Student: Here is the target, a STAS/SEC14 domain-containing protein from an Anaerolineales bacterium: MKLIEGRNGYLYVEYSEPYQFNNLVDMMNEVLVVCETESYQKFLVNISNMTGKVAPMERFELAVKGASLFLYKGKYAVVYRKEEINRFAETVSVNRGLNARIFSDMDEAMKWLGVNKEQ

And here is the starting minibinder: QSLLRFLVLPTGGAKAFVNDLKDMAKNGKKEDNRKAAQEMVDIVDRLKASGEKPTQADIDKVDDLDDSLNN

Computed backbone of the complex, before any changes:
């Protein structure tokens, strides 16, 4: 499943399919198109149900590309499986100025982002 | 493809990756991450300076060090 959905005060993005590099890049571009027609300052990216492993080189490339595409567009919380989280990817993004953080818990991600589930 | 074989290439991508590792080694918030990043940099620098091909032991060590950055 792939979903891009406007919510109260944030854009929700979900990718719950097997990992493929090009699919993640395509989703980034789809989010950019939404940002050109809608004004969002907060983004919640849920990849906690994505299956497969991200090779370290592709993890690096995705972090670099994400930072380049989304610089100055807002605040990003990413939710990923705890066993797959690598703190280097966060460093790569933050070193390039992206306001982003990776979490293993959806509630912690939403708290950091300053958003609530819909009412 | 092994991470170490990528990191020793004379490419811009490999260089950028190594530069970010050096930053984590110096400025990372967790001591274990700083140490692991520094060990990875030391292995890459040694291989580039000597011109030697990575051994399987080097490859495995770098993979283990990269995995440890999750903590």

Where do they meet?

Tutor: At a mostly helical target surface: Pro56, Met57, Arg59, Phe60 and Glu61 in one stretch, and Asn86, Arg87, Phe88, Thr91, Val92, Asn95 and Arg96 in another. All structures and outcomes here are computed, not measured. Each candidate mutates the best design so far and is compared with it.

Student: The binder's Phe17 rests against target Phe60 and Phe88, while its Asn70 touches Ile85 and hydrogen-bonds to Asn86. Would Phe17Met with Asn70Ser disrupt binding?

Tutor: Yes, binding is predicted to weaken. Met17 reaches only Phe60, and Ser70 loses the hydrogen bond. Either loss could matter.

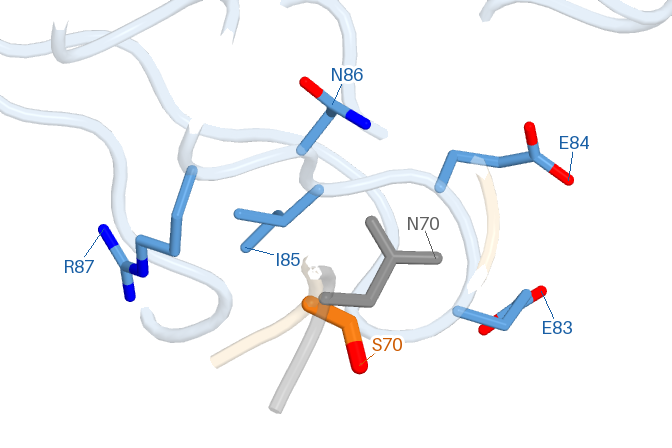
Asn70Ser near target Ile85, Asn86 and Arg87, with the old side chain gray, the new one orange and target residues blue. Each close-up shows one of several predicted models, with close polar atoms joined by dashes; the text follows the consensus of the predictions, so the two can differ.

Student: Asp66, in the binder's fourth helix, touches target Pro56 and forms a salt bridge with Arg59. Is Asp66Tyr the better binder?

Tutor: Yes, predicted better, so it becomes the best design so far. Tyr66 contacts Pro56, Asn86 and Phe88, with a backbone hydrogen bond to Asn86. Spanning both stretches probably outweighs losing the salt bridge and the binder's Asn70 contacts.

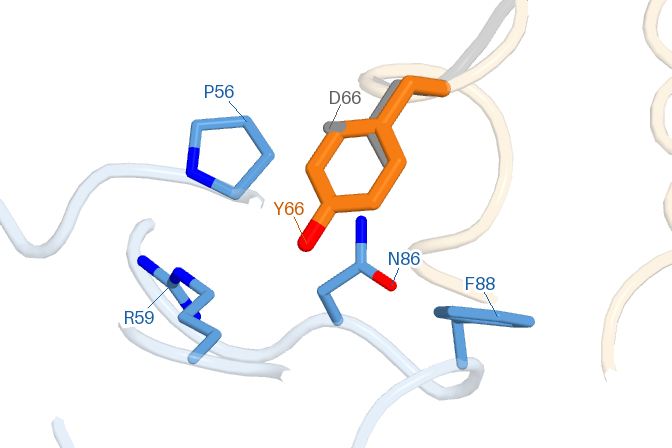
Asp66Tyr among target Pro56, Arg59, Asn86 and Phe88.

Student: Leu21 leans on target Phe88, and Asn71 grazes Arg87. Before I order Leu21Tyr with Asn71Ser, does it hurt binding?

Tutor: Yes, predicted binding suffers badly. Both positions keep their partners, but binder Met24 loses Phe88. The bulkier tyrosine may crowd that spot.

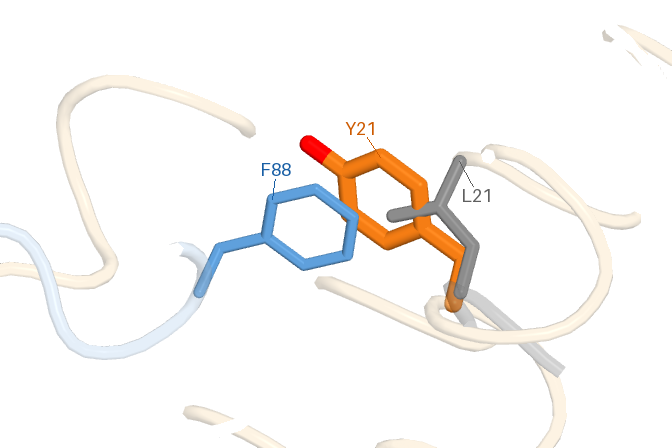
Leu21Tyr beside target Phe88.

Student: Met24 lies against target Arg87 and Phe88, while Lys29, in a loop, has no lasting contact. Would Met24Gln with Lys29Pro disrupt binding?

Tutor: Yes, severely, in the prediction. Gln24 meets Phe88 and Thr91, and Pro29 stays off the target. Proline might strain the binder's loop, but the effects aren't separated.

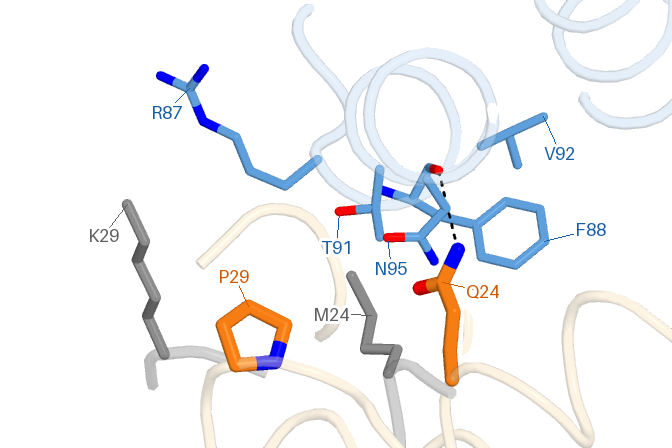
Met24Gln and Lys29Pro, with target Arg87, Phe88 and Thr91.

Student: Ala14, in the second helix, makes no steady target contact. Is Ala14Ser the better binder?

Tutor: No, predicted comparable, so alanine stays. Serine doesn't engage the target either, which probably explains it.

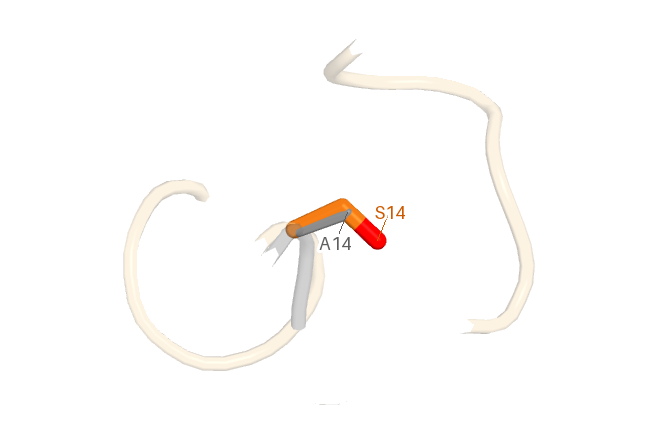
Ala14Ser, with no target residue close enough to draw.

Student: Phe17 contacts target Phe60 and Phe88, and Tyr66 contacts Pro56, Asn86 and Phe88. Before I order Phe17Gln with Tyr66Phe, does it hurt?

Tutor: Yes, predicted binding suffers greatly, and the binder can't be placed reliably. A polar glutamine plausibly suits two aromatic partners poorly, though both mutations may contribute.

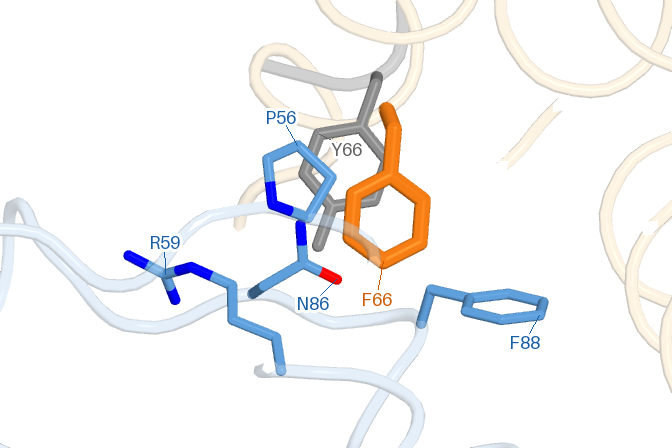
Tyr66Phe with target Pro56, Arg59, Asn86 and Phe88.

Student: Gln1 brushes target Met57, and Asn70 now only skims Ile85, Asn86 and Arg87. Would Gln1Met with Asn70Trp disrupt binding?

Tutor: Yes, it is predicted to weaken. Met1 remains marginal, while Trp70 spreads across Arg59, Glu83, Glu84, Ile85 and Asn86. That largely polar patch may offer a big ring little reward.

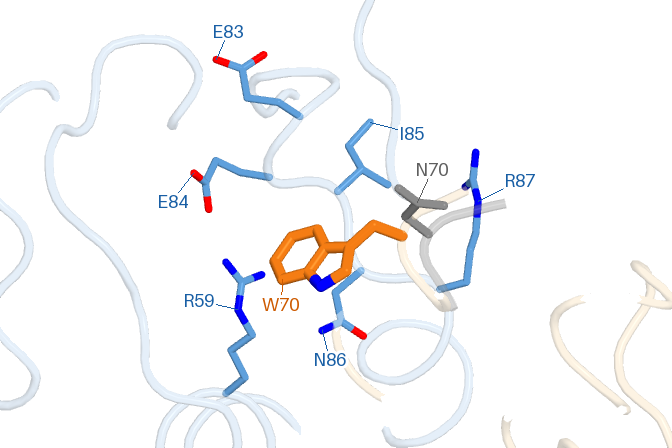
Asn70Trp near target Arg59 and Glu83 through Arg87.

Student: Leu69, in the binder's tail, touches target Phe88 and shares a backbone hydrogen bond with Arg87, which Asn70 grazes. Is Leu69Ile with Asn70Phe the better binder?

Tutor: No, predicted far worse. Ile69 disengages and Phe70 takes over both interactions, while binder Asp20 and Leu21 lose Phe88. The shifted tail may unsettle the second helix.

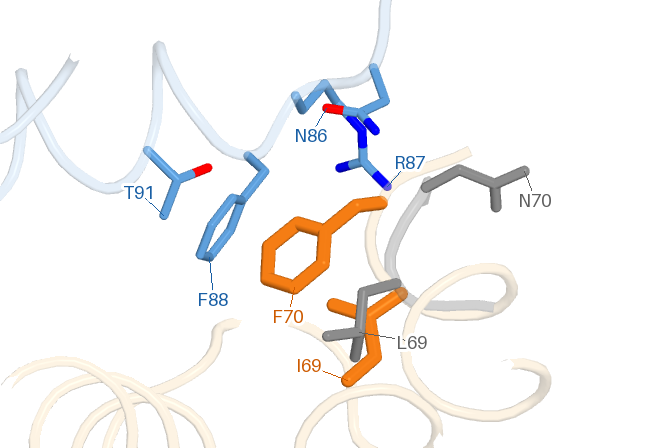
Leu69Ile and Asn70Phe near target Asn86, Arg87 and Phe88, with the old binder laid onto the new pose.

Student: Tyr66 spans target Pro56, Asn86 and Phe88. Before I order Tyr66Thr, does it hurt?

Tutor: Yes, predicted binding falls sharply. Thr66 keeps Pro56 and the backbone hydrogen bond, but seems too short to reach Phe88. Binder Ala16 also loses target Phe60.

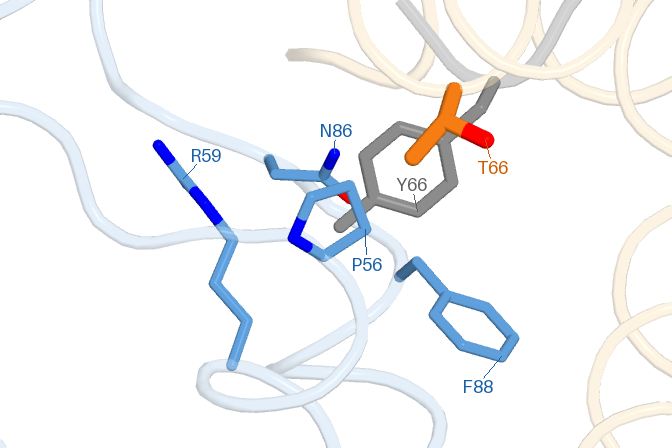
Tyr66Thr among target Pro56, Asn86 and Phe88.

Student: In the first helix, Leu3 touches target Pro56 and Phe6 touches Met57. Would Leu3Met with Phe6Tyr disrupt binding?

Tutor: Yes, the prediction is weaker binding. Both contacts survive and Met3 adds Met57, though binder Met24 loses target Arg87. The contacts don't clearly explain the drop.

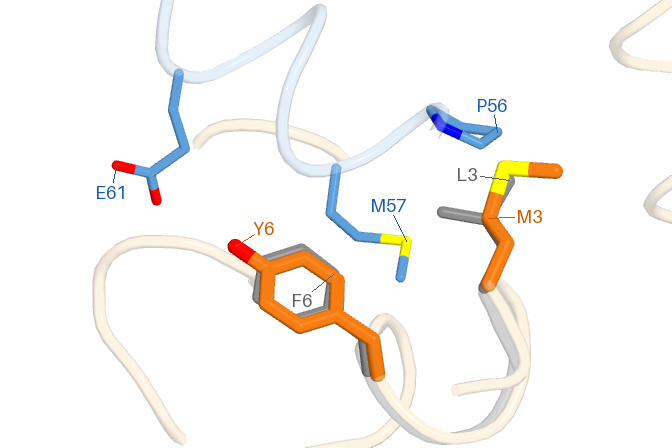
Leu3Met and Phe6Tyr beside target Pro56, Met57 and Glu61.

Student: Leu3 sits against target Pro56. Is Leu3Asp the better binder?

Tutor: No, predicted worse. Asp3 leaves the target, and binder Leu4 and Phe17 meet Pro56 instead. A charge probably suits that nonpolar ring poorly.

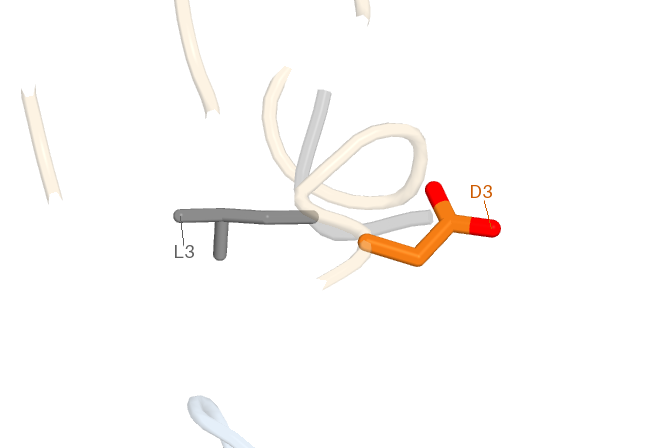
Leu3Asp, with the old binder laid onto the new pose and no target residue close enough to draw.

Student: Asp20 touches target Phe88 and Val92, hydrogen-bonds to Asn95 and forms a salt bridge with Arg96. Before I order Asp20Glu, does it hurt?

Tutor: Yes, predicted binding suffers heavily. Glu20 keeps every partner and adds Phe60, so the contacts don't explain it. Perhaps the extra carbon fits awkwardly.

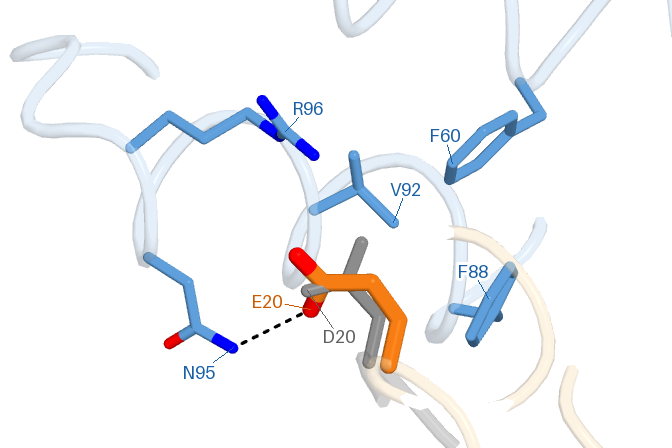
Asp20Glu among target Phe60, Phe88, Val92, Asn95 and Arg96.

Student: Ser2 only brushes target Met57. Would Ser2Arg disrupt binding?

Tutor: No, predicted binding looks undisturbed, and serine stays. Arg2 is just as peripheral, so its charge presumably goes unused.

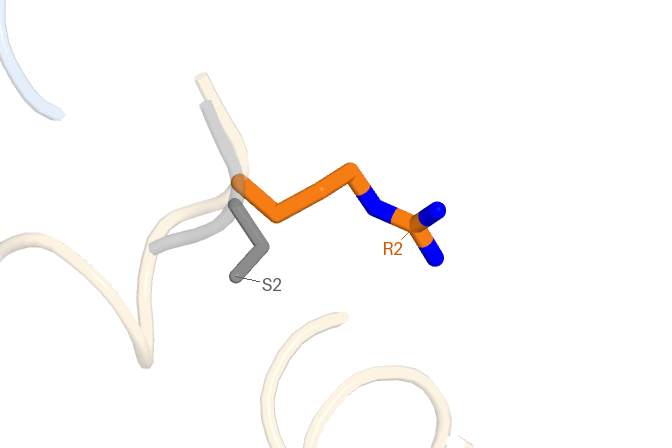
Ser2Arg, with no target residue close enough to draw.

Student: Ala16 rests on target Phe60, and Tyr66 on Pro56, Asn86 and Phe88. Is Ala16Asp with Tyr66Asp the better binder?

Tutor: No, predicted worse. Asp16 only grazes Phe60 and Arg96, while Asp66 regains the Arg59 salt bridge but misses Phe88. Undoing the earlier gain could explain this by itself.

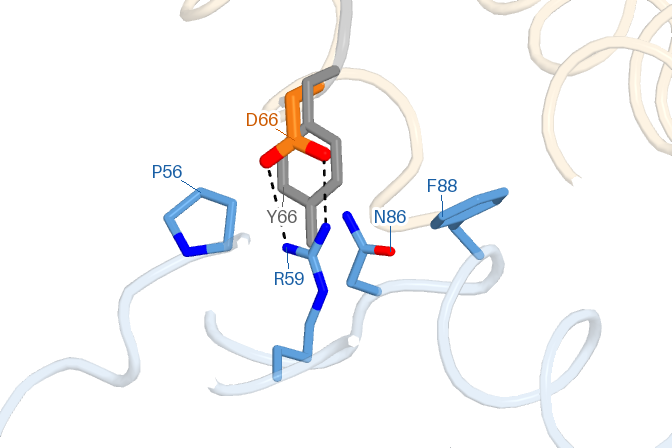
Tyr66Asp among target Pro56, Arg59, Asn86 and Phe88.

Student: Phe17 contacts target Phe60 and Phe88, and Asn70 skims Ile85 through Arg87. Before I order Phe17Ser with Asn70Ser, does it hurt?

Tutor: Yes, the predicted loss is large. Ser17 keeps Phe60 and hydrogen-bonds to Arg96 but loses Phe88, while Ser70 stays marginal. Every candidate replacing Phe17 has fared worse, suggesting its ring matters, though each carries a second mutation.

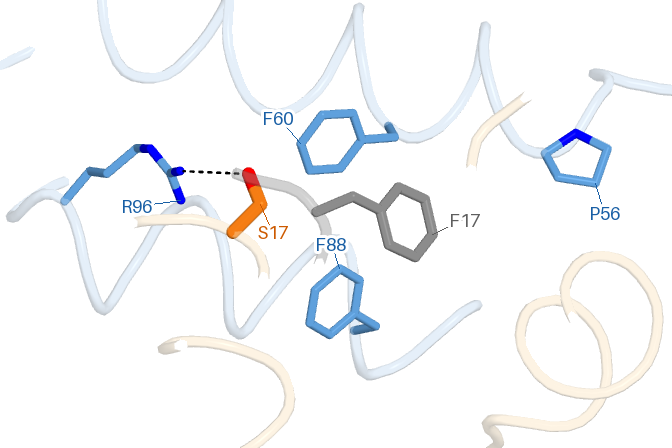
Phe17Ser near target Pro56, Phe60, Phe88 and Arg96.

Student: Asp20 lies by target Phe88 and Val92 and bonds with Asn95 and Arg96. Would Asp20Leu disrupt binding?

Tutor: Yes, drastically in the prediction, with no trustworthy placement of the binder. Leucine can make neither polar bond. Since glutamate also fares poorly, both charge and length seem to matter.

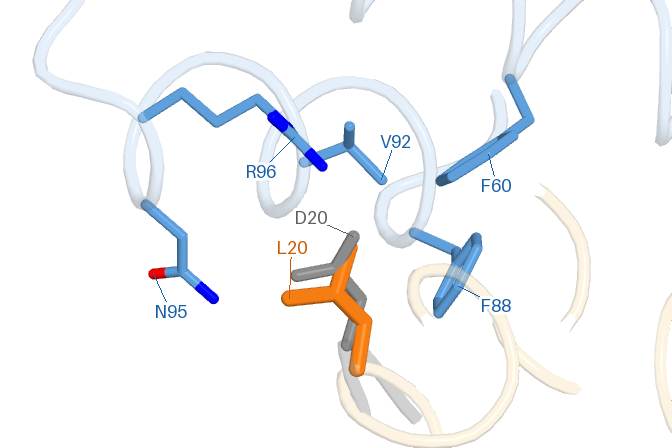
Asp20Leu with target Phe88, Val92, Asn95 and Arg96.

Student: Tyr66 touches target Pro56, Asn86 and Phe88. Is Tyr66Phe alone the better binder?

Tutor: No, predicted worse. Phe66 contacts Pro56, Arg59 and Phe88 but loses Asn86, and binder Ala16 loses target Phe60. The ring seems to supply reach, while the hydroxyl may help position it.

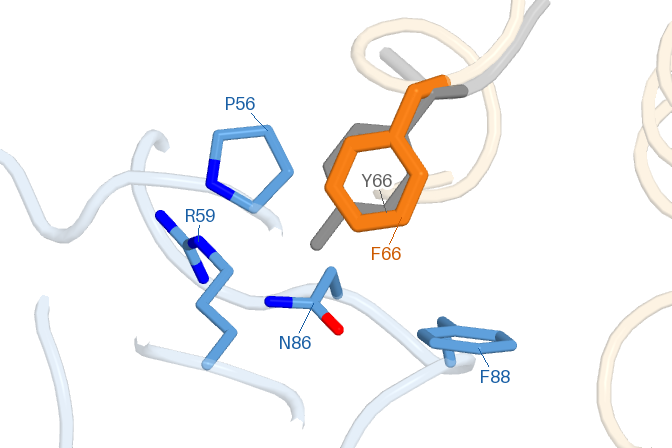
Tyr66Phe among target Pro56, Arg59, Asn86 and Phe88.

Student: Ser2 grazes target Met57, and Ala16 touches Phe60. Before I order Ser2Pro with Ala16Val, does it hurt?

Tutor: Yes, predicted binding suffers. Pro2 has no lasting contact, and Val16 keeps Phe60. Branched valine may sit poorly in the helix, but proline could also be responsible.

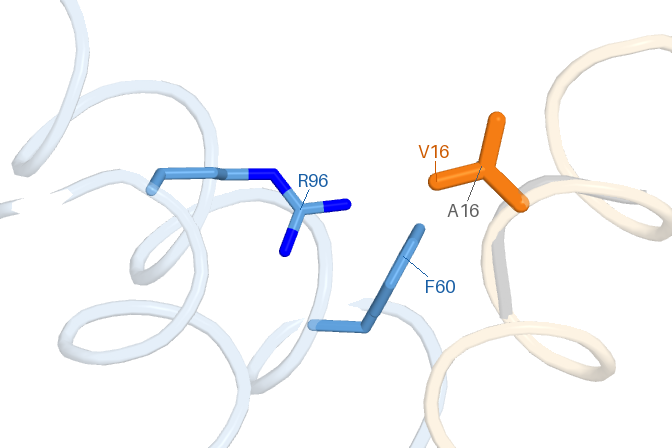
Ala16Val near target Phe60 and Arg96.

Student: Gly13, in the second helix, just brushes target Phe60, and Met24 contacts Arg87 and Phe88. Would Gly13Leu with Met24Gln disrupt binding?

Tutor: No, it is predicted to enhance binding, and both mutations carry forward. Leu13 lies against Phe60 and Glu61, while Gln24 only skims Phe88 and Thr91. Binder Asp20 trades Val92 for Phe60, Tyr66 loses Phe88, and Leu69 loses its backbone bond to Arg87. Leucine may cover exposed aromatic surface and steady the helix, but neither mutation is isolated.

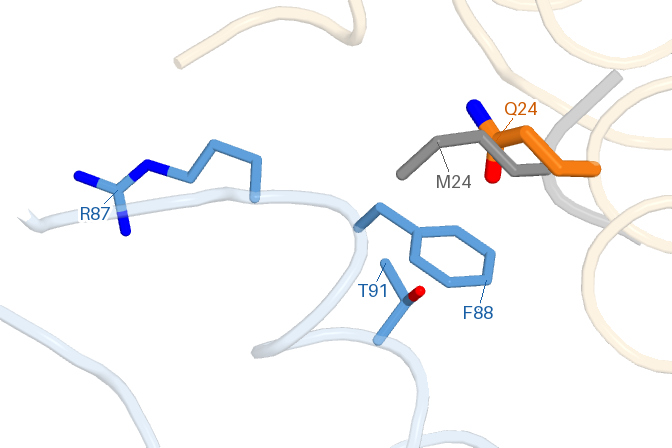
Met24Gln near target Arg87, Phe88 and Thr91.

Student: Which design is best overall?

Tutor: That one, carrying Gly13Leu, Met24Gln and Asp66Tyr. It is predicted to bind far better than the start, with a confidently modelled interface: QSLLRFLVLPTGLAKAFVNDLKDQAKNGKKEDNRKAAQEMVDIVDRLKASGEKPTQADIDKVDDLYDSLNN

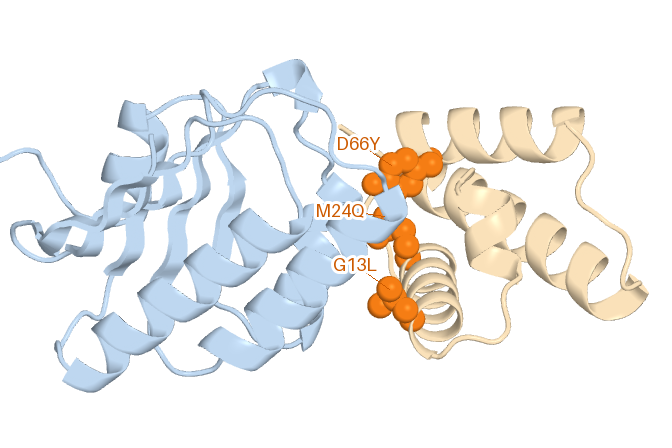
The final complex, target pale blue and binder pale orange, with side chains that differ from the start as orange spheres.

Student: So what does this target want?

Tutor: The predictions favor nonpolar cover for its Phe60 and Phe88. The binder's Phe17 spans both, with Leu13 and small Ala16 on Phe60, and Leu21 and Leu69 on Phe88. Binder Leu3 and Phe6 cover target Pro56 and Met57.

They also favor a short acid at binder position 20, where Asp pairs with target Arg96, while binder Asp23 hydrogen-bonds to target Asn95. At binder position 66, tyrosine links target Pro56 and Asn86 and outperforms Asp, Thr and Phe.

Binder positions 2 and 14 tolerate arginine and serine, respectively. The predictions argue against aspartate at 3 and against lengthening or neutralizing Asp20. Less certainly, since those mutations come in pairs, they discourage replacing Phe17 or putting large rings at 21 and 70.